Side-chain requirements for a nanobody against a TipAS domain

A protein surface that mixes oily and charged groups asks two things of a binder: it must cover the nonpolar side chains closely, and it must offer partners to any polar groups it cuts off from water. The site considered here, on a bacterial TipAS antibiotic-recognition domain-containing protein, was such a surface. It was mostly helical, with aromatic rings and methionines alongside acids, amides and a lysine. The effects on binding described below were all predicted, as were the structures, and none of the nanobodies was made or assayed.

Target sequence: MHKLSKEYLAECVQALDIEQTDSLSSTDNWAHVNKTLVHQDWDILYKKLAEYVDETAVNNESVQALMKEHFEIACRFYIPSKKAYIGMAIFYNQNEDMKKFHNSYHPAMVEYLGDAIVYYADNNL

Starting nanobody sequence: QLQLVESGGGLVQAGGSMRLSCAASRNIIDYEVGWHRQAPGKQRELVAKIYNTAIYYADSVKGRFTISRDNTKNTVYLQMNSLKVEDTAVYYCAAIILHELYEYWGQGTQVTVSS

Predicted structure:
Amino acid sequence: MHKLSKEYLAECVQALDIEQTDSLSSTDNWAHVNKTLVHQDWDILYKKLAEYVDETAVNNESVQALMKEHFEIACRFYIPSKKAYIGMAIFYNQNEDMKKFHNSYHPAMVEYLGDAIVYYADNNL
Amino acid sequence: QLQLVESGGGLVQAGGSMRLSCAASRNIIDYEVGWHRQAPGKQRELVAKIYNTAIYYADSVKGRFTISRDNTKNTVYLQMNSLKVEDTAVYYCAAIILHELYEYWGQGTQVTVSS
Repeated sequence: MHKLSKEYLAECVQALDIEQTDSLSSTDNWAHVNKTLVHQDWDILYKKLAEYVDETAVNNESVQALMKEHFEIACRFYIPSKKAYIGMAIFYNQNEDMKKFHNSYHPAMVEYLGDAIVYYADNNL
Repeated sequence: QLQLVESGGGLVQAGGSMRLSCAASRNIIDYEVGWHRQAPGKQRELVAKIYNTAIYYADSVKGRFTISRDNTKNTVYLQMNSLKVEDTAVYYCAAIILHELYEYWGQGTQVTVSS
């Protein structure tokens, strides 16, 4: 994320805002989502991902397989565009609650996850 | 830690109006904010939610209740018109990060609608 231009980051934040808002409006406020299961599945994933944070680059094949799972869980809400998925990474890194939450798995998790999201999005979306 | 304080509840006659306020201790622009209510002996139910321009109302309150947000005051309002006895409940404000990873709740405010 550090390498992305300020203009591109702003586009990603905007894409997230628009797509989430539109999705909530069109799906009766995400009534189709099992939120308990989403949280359980992300918890399992974040515990696995934490094992890679200290010594493994985000482009590692095993890390990117976890990122596919992360993206698929996000898709339970709506299918994010490339920019919206990167926008999630930006939100996680800027919101104090989201930073604390992700960093409870590993102190550098939120930054690592953000970089992993960008790599996944650039190569698969 | 985000704190939410509800105000504006009380006693009102059926057919009357009342406005509830939910004041947040900090900026809540990134949160979905909603009103829930719990009547005696019933489960807590969602009444209304707002995120950006996305607004949701329960069927039982559509056309009578209006949710709104003033981000400059970190406050969300619930305007309740044409109140019915069945609207009697404790009303709770909740702020939720989308995906429901974190949620914060107020302590509630009683609304009593008399016939």

Residues were numbered sequentially along each chain, without an antibody numbering scheme. In the starting model, CDR1 of the nanobody met target F91 and D97, and CDR2 lay along the target from D17 to N29. CDR3 reached target W30, W42, F77, F91, M98 and F101, while its backbone hydrogen-bonded to target H39. Each candidate was built from the best design so far and compared with it.

The first candidate carried Y51L/E100H. Binder Y51, in CDR2, had hydrogen-bonded to target Q20 and rested against L24, while binder E100, in CDR3, had lain against target H39 and bonded to it through the backbone. Computed binding went down, and the starting design was retained. The variant could not be placed reliably on the target, so its contacts were unknown. Losing the tyrosine's ring and hydroxyl was a plausible cause, but the two edits could not be separated.

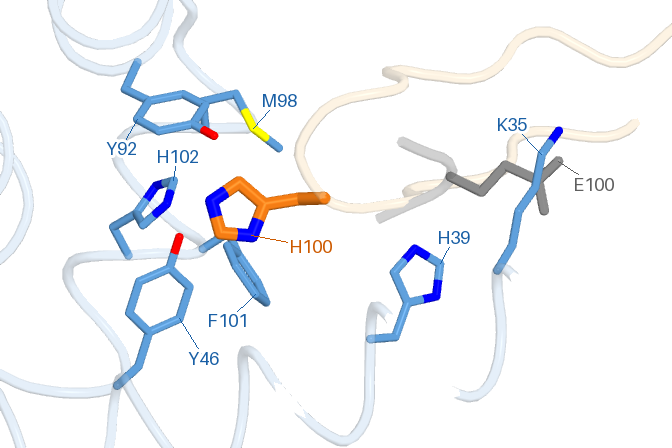
Binder edit E100H, laid onto the earlier design's pose, with the old side chain in gray, the new one in orange and target residues including K35, H39, Y92 and M98 in blue. These views use one predicted model apiece and draw its polar contacts as dashes; the text follows the consensus of the predictions, so the two can differ.

H99M changed a CDR3 histidine that had contacted target W42 and F77 and made a backbone hydrogen bond to H39. Computed binding rose sharply, and this became the best design so far. The methionine kept the backbone bond and settled among target W30, A74, F77 and M88, while binder E100 gained a backbone hydrogen bond to target K35. A flexible, nonpolar chain probably fitted this largely aromatic pocket better than a rigid, polar imidazole, and cost less to remove from water.

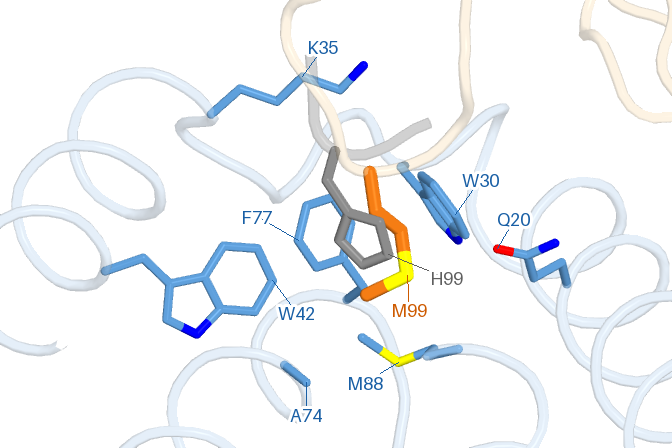
Binder edit H99M with target W30, W42, A74, F77 and M88.

With M99 carried forward, E32T altered a CDR1 glutamate that had only grazed target L24 and N29. The result was a fall in computed binding. Threonine found no lasting contact with the target. Binder M99 gained a contact with target W42, but binder L98 lost its contact with target Q20, and the backbone bond from E100 to target K35 disappeared. The glutamate's own contacts did little to explain the loss, although it may have helped to position CDR3.

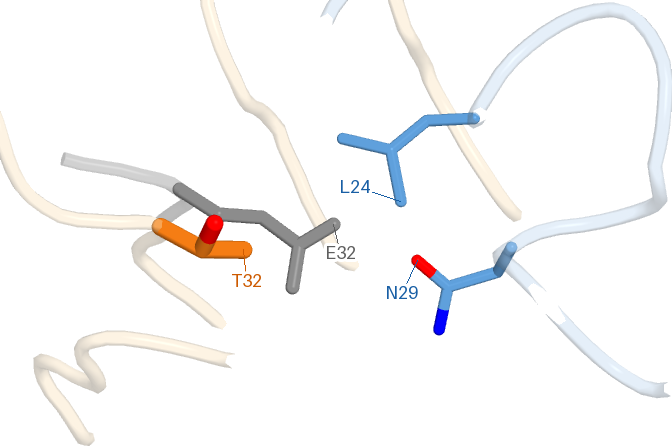
Binder edit E32T beside target L24 and N29.

In CDR2, N52Q lengthened an asparagine that had hydrogen-bonded to target D17 and T21 and sat closely against T21. Computed binding declined. The glutamine touched D17 but made neither hydrogen bond, and neighbouring binder Y51 also lost a bond to D17. Since both side chains end in an amide, the likely problem was reach, with the extra methylene carrying that group out of register with its partners.

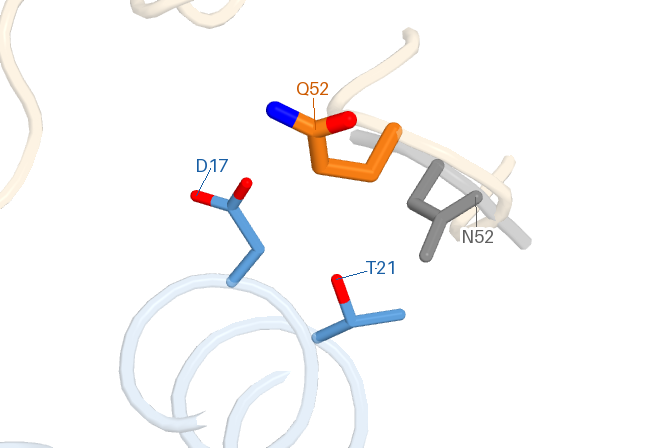
Binder edit N52Q beside target D17 and T21.

M99L replaced the CDR3 methionine lying among target W30, A74, F77 and M88. This lowered computed binding. Leucine preserved the backbone bond to target H39 and the contacts with W30 and F77, but no longer reached A74 or M88. Nonpolar character alone was apparently insufficient, and the shorter, branched side chain probably filled the pocket less completely.

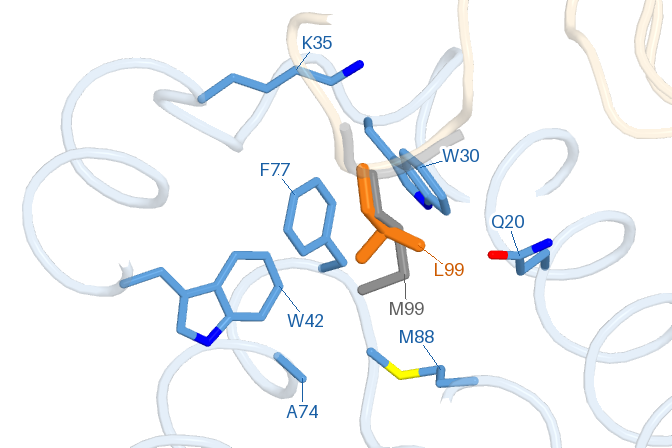
Binder edit M99L with target W30, A74, F77 and M88.

The next candidate, Y51N, changed the CDR2 tyrosine, which in the best design so far hydrogen-bonded to target D17 and Q20 and leaned on L24. Computed binding dropped steeply, and no dependable arrangement of the complex emerged. Asparagine can form hydrogen bonds, but it was presumably too small to cover L24 and reach the tyrosine's polar partners as well.

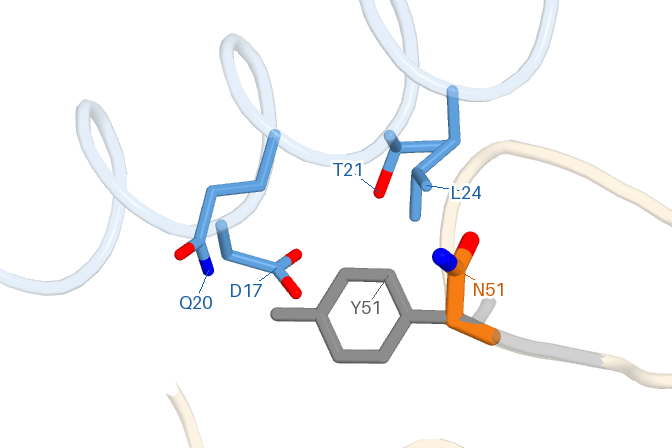
Binder edit Y51N, laid onto the earlier design's pose, with target D17, Q20, T21 and L24.

E100G removed a CDR3 side chain that had contacted target H39, Y92 and M98 and hydrogen-bonded to Y92, at a position whose backbone bonded to K35. Computed binding stayed about level, and the edit was not kept. Glycine made only a glancing contact with target H39. The glutamate's interactions therefore seemed to bring little net gain, perhaps because they only just repaid the cost of partly burying a charge.

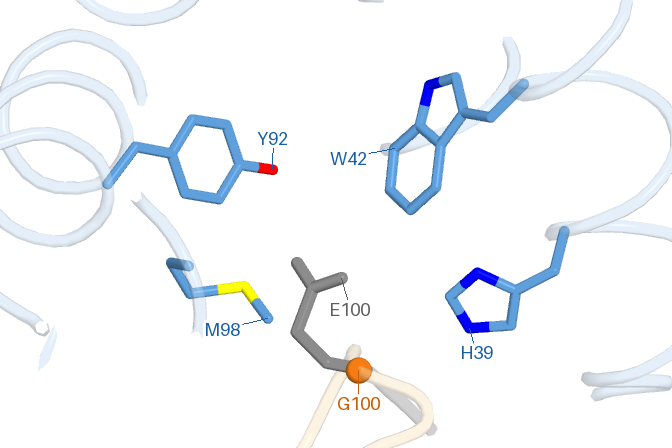
Binder edit E100G with target H39, W42, Y92 and M98.

I97V trimmed one carbon from the CDR3 isoleucine resting on target F91 and M98. There was no appreciable change in computed binding, and isoleucine stayed. Valine touched the same two residues, suggesting that a slightly smaller branched hydrocarbon covered this patch adequately.

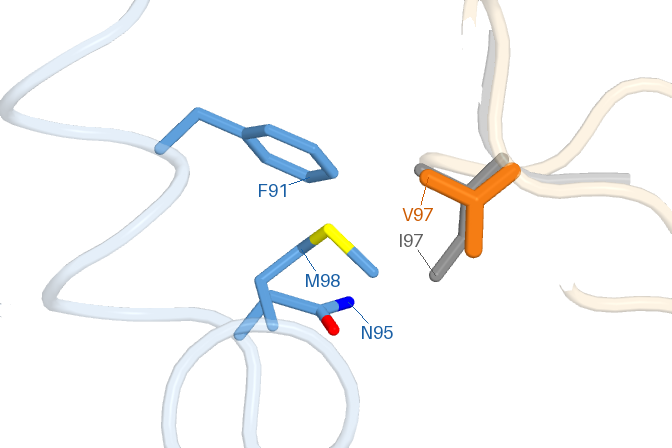
Binder edit I97V with target F91, N95 and M98.

Further along CDR3, L101H exchanged a leucine that had lain against target K35 and H39. Computed binding held steady, and the best design so far was unchanged. Histidine kept both contacts, although the backbone bond between binder E100 and target K35 was lost. With such polar neighbours, this position appeared to have no particular need for an oily side chain.

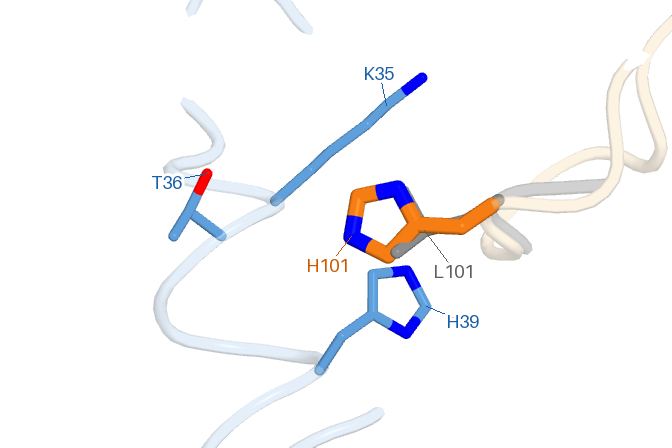
Binder edit L101H with target K35, T36 and H39.

I97Q put an amide in place of the CDR3 isoleucine that contacted target F91 and M98. Computed binding went down by a wide margin. Glutamine still touched both residues and even formed a hydrogen bond to target N95, while binder Y31 lost its own bond to N95. Given that valine had been tolerated, polarity was the likely cause: an amide now lay against a nonpolar patch, and its hydrogen bond merely replaced an existing one.

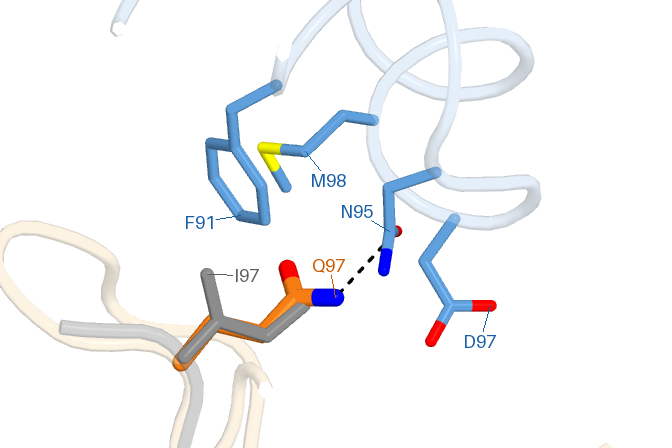
Binder edit I97Q with target F91, N95, D97 and M98.

Y51D introduced an acid where the CDR2 tyrosine had engaged target D17, Q20 and L24. A large fall in computed binding followed, and the nanobody's position was too uncertain for contacts to be assigned. Repulsion from target D17 may have contributed. Neutral asparagine had also fared very poorly, however, so loss of the long aromatic side chain was the simpler explanation.

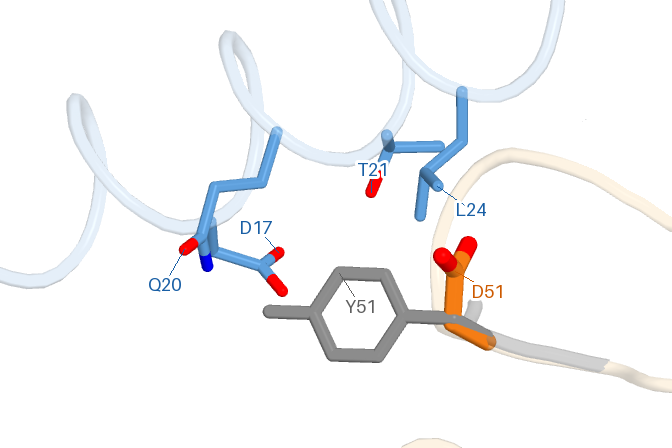
Binder edit Y51D, laid onto the earlier design's pose, with target D17, Q20, T21 and L24.

Y102F took the hydroxyl off a CDR3 tyrosine that sat against target D97, M98 and F101. This left computed binding essentially where it was, and the edit was not adopted. Phenylalanine made the same contacts, implying that the hydroxyl had added little.

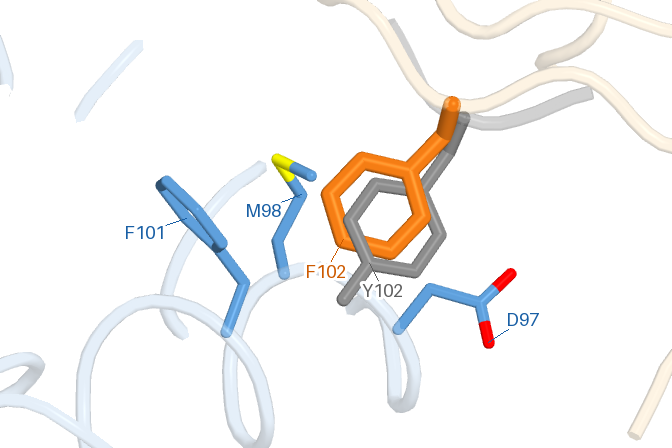
Binder edit Y102F with target D97, M98 and F101.

M99K placed a lysine at the CDR3 position that had contacted target W30, A74, F77 and M88 and bonded through its backbone to H39. Computed binding fell greatly. Lysine lost those interactions and only brushed target L16, Q20, W42 and Y92. Other contacts loosened too, including that of binder Y102 with target M98, and binder K49 came close to the like charge of target K35. Although lysine is long and unbranched like methionine, its charged tip was probably too costly to bury in this pocket.

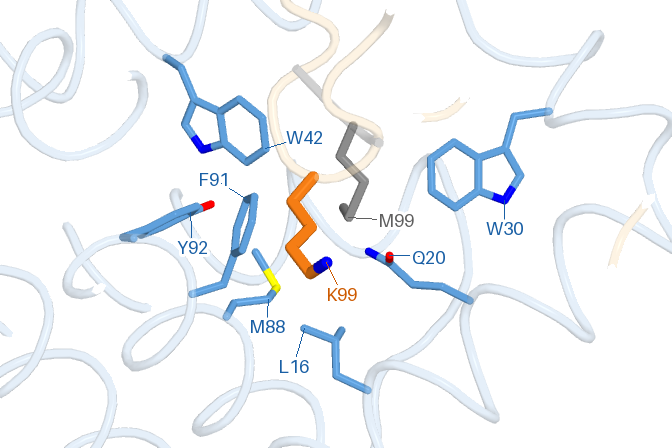
Binder edit M99K with target L16, Q20, W30, W42, M88 and Y92.

In CDR2, Y56R replaced a tyrosine that touched target N29. Computed binding was about the same, so tyrosine was retained. Arginine contacted both D28 and N29 in the target loop and formed a salt bridge with D28. That attraction may have been offset by the cost of shedding water and immobilizing a flexible side chain.

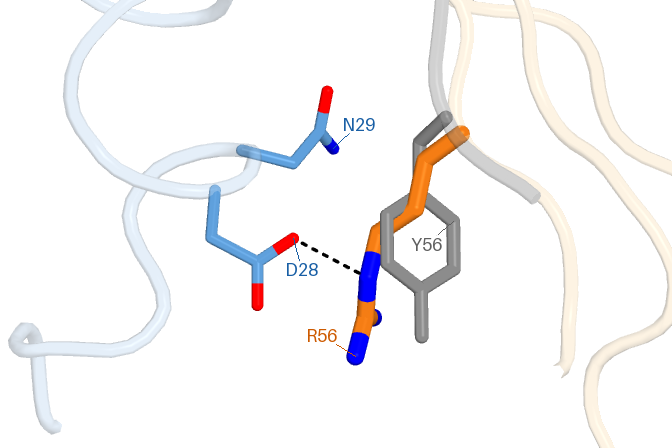
Binder edit Y56R beside target D28 and N29.

L101S/Y102I changed adjacent CDR3 residues, the leucine having touched target K35 and H39, and the tyrosine target D97, M98 and F101. Computed binding went up, making this the best design so far. Serine contacted H39 alone, isoleucine kept all of the tyrosine's partners, and the backbone bond of binder E100 moved from target K35 to H39. A small polar residue next to a compact nonpolar one may have let the loop seat more comfortably, but neither edit was examined alone, so the gain belonged to the pair.

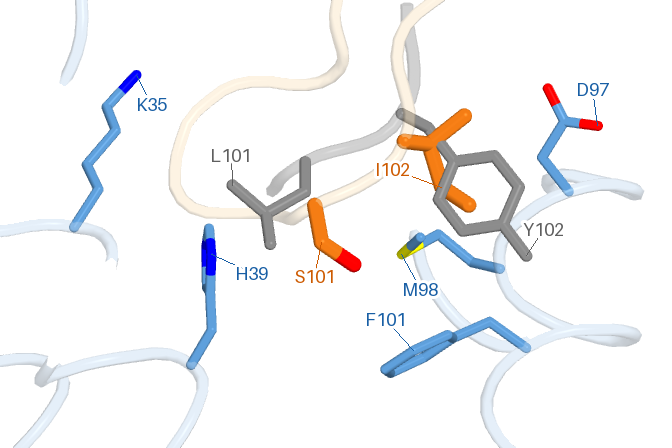
Binder edits L101S/Y102I with target K35, H39, D97, M98 and F101.

On that background, I96E replaced a CDR3 isoleucine that had made only marginal contact with target K35. Computed binding increased, and the edit was kept. The glutamate formed a salt bridge with K35. Elsewhere, binder E32 gained a hydrogen bond to target N29, binder Y56 reached target D28, and binder M99 exchanged target A74 for W42. Binder K49 lost its contact with target N29, and binder Y51 its bond to target Q20. Giving the target lysine an oppositely charged partner was the most direct explanation, though these wider shifts may have contributed.

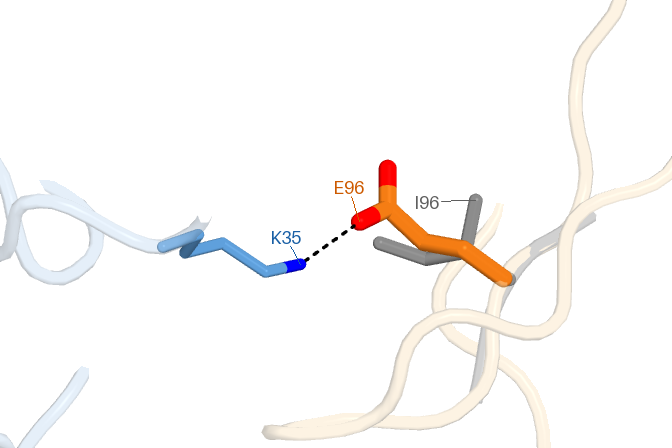
Binder edit I96E beside target K35.

The best design overall thus carried I96E/H99M/L101S/Y102I. Its computed binding stood far above that of the starting nanobody, and its interface was predicted with confidence.

Final nanobody sequence: QLQLVESGGGLVQAGGSMRLSCAASRNIIDYEVGWHRQAPGKQRELVAKIYNTAIYYADSVKGRFTISRDNTKNTVYLQMNSLKVEDTAVYYCAAEILMESIEYWGQGTQVTVSS

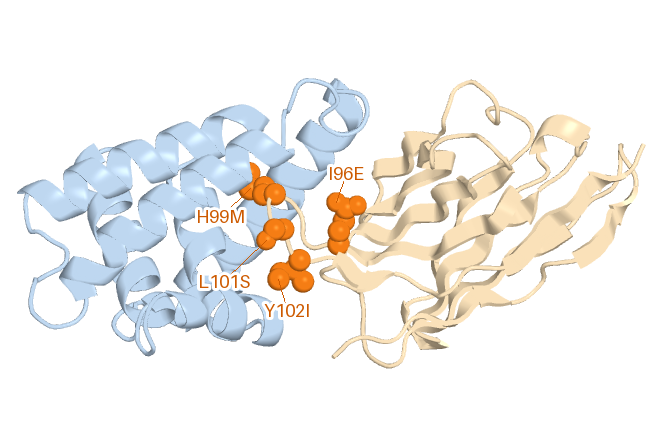
The whole final complex, with the target in pale blue, the binder in pale orange and the side chains that differ from the start as orange spheres.

Taken together, the predictions favored a binder anchored by nonpolar side chains in CDR3 and supported by well-placed polar groups. Binder position 99 was best served by methionine, long, flexible and uncharged, in the pocket formed by target W30, W42, F77, Y78 and M88. Position 97 called for a branched hydrocarbon, isoleucine or valine, over target F91 and M98, and position 96 for an acid facing target K35. In CDR2, the models preferred tyrosine at 51, spanning target D17 and L24, and asparagine at 52, bonding to target D17 and T21. In CDR1, they preferred glutamate to threonine at 32.

Binder positions 56, 100, 101 and 102 were more permissive, although serine at 101 together with isoleucine at 102 gave the highest computed binding among the combinations tried there. The predictions argued most strongly against histidine or lysine at 99, an amide at 97 and a short polar residue at 51, and less strongly against leucine at 99 or a longer amide at 52. They did not reward every added hydrogen bond or salt bridge, and favored new polar contacts only where the target's nonpolar patches kept their nonpolar partners.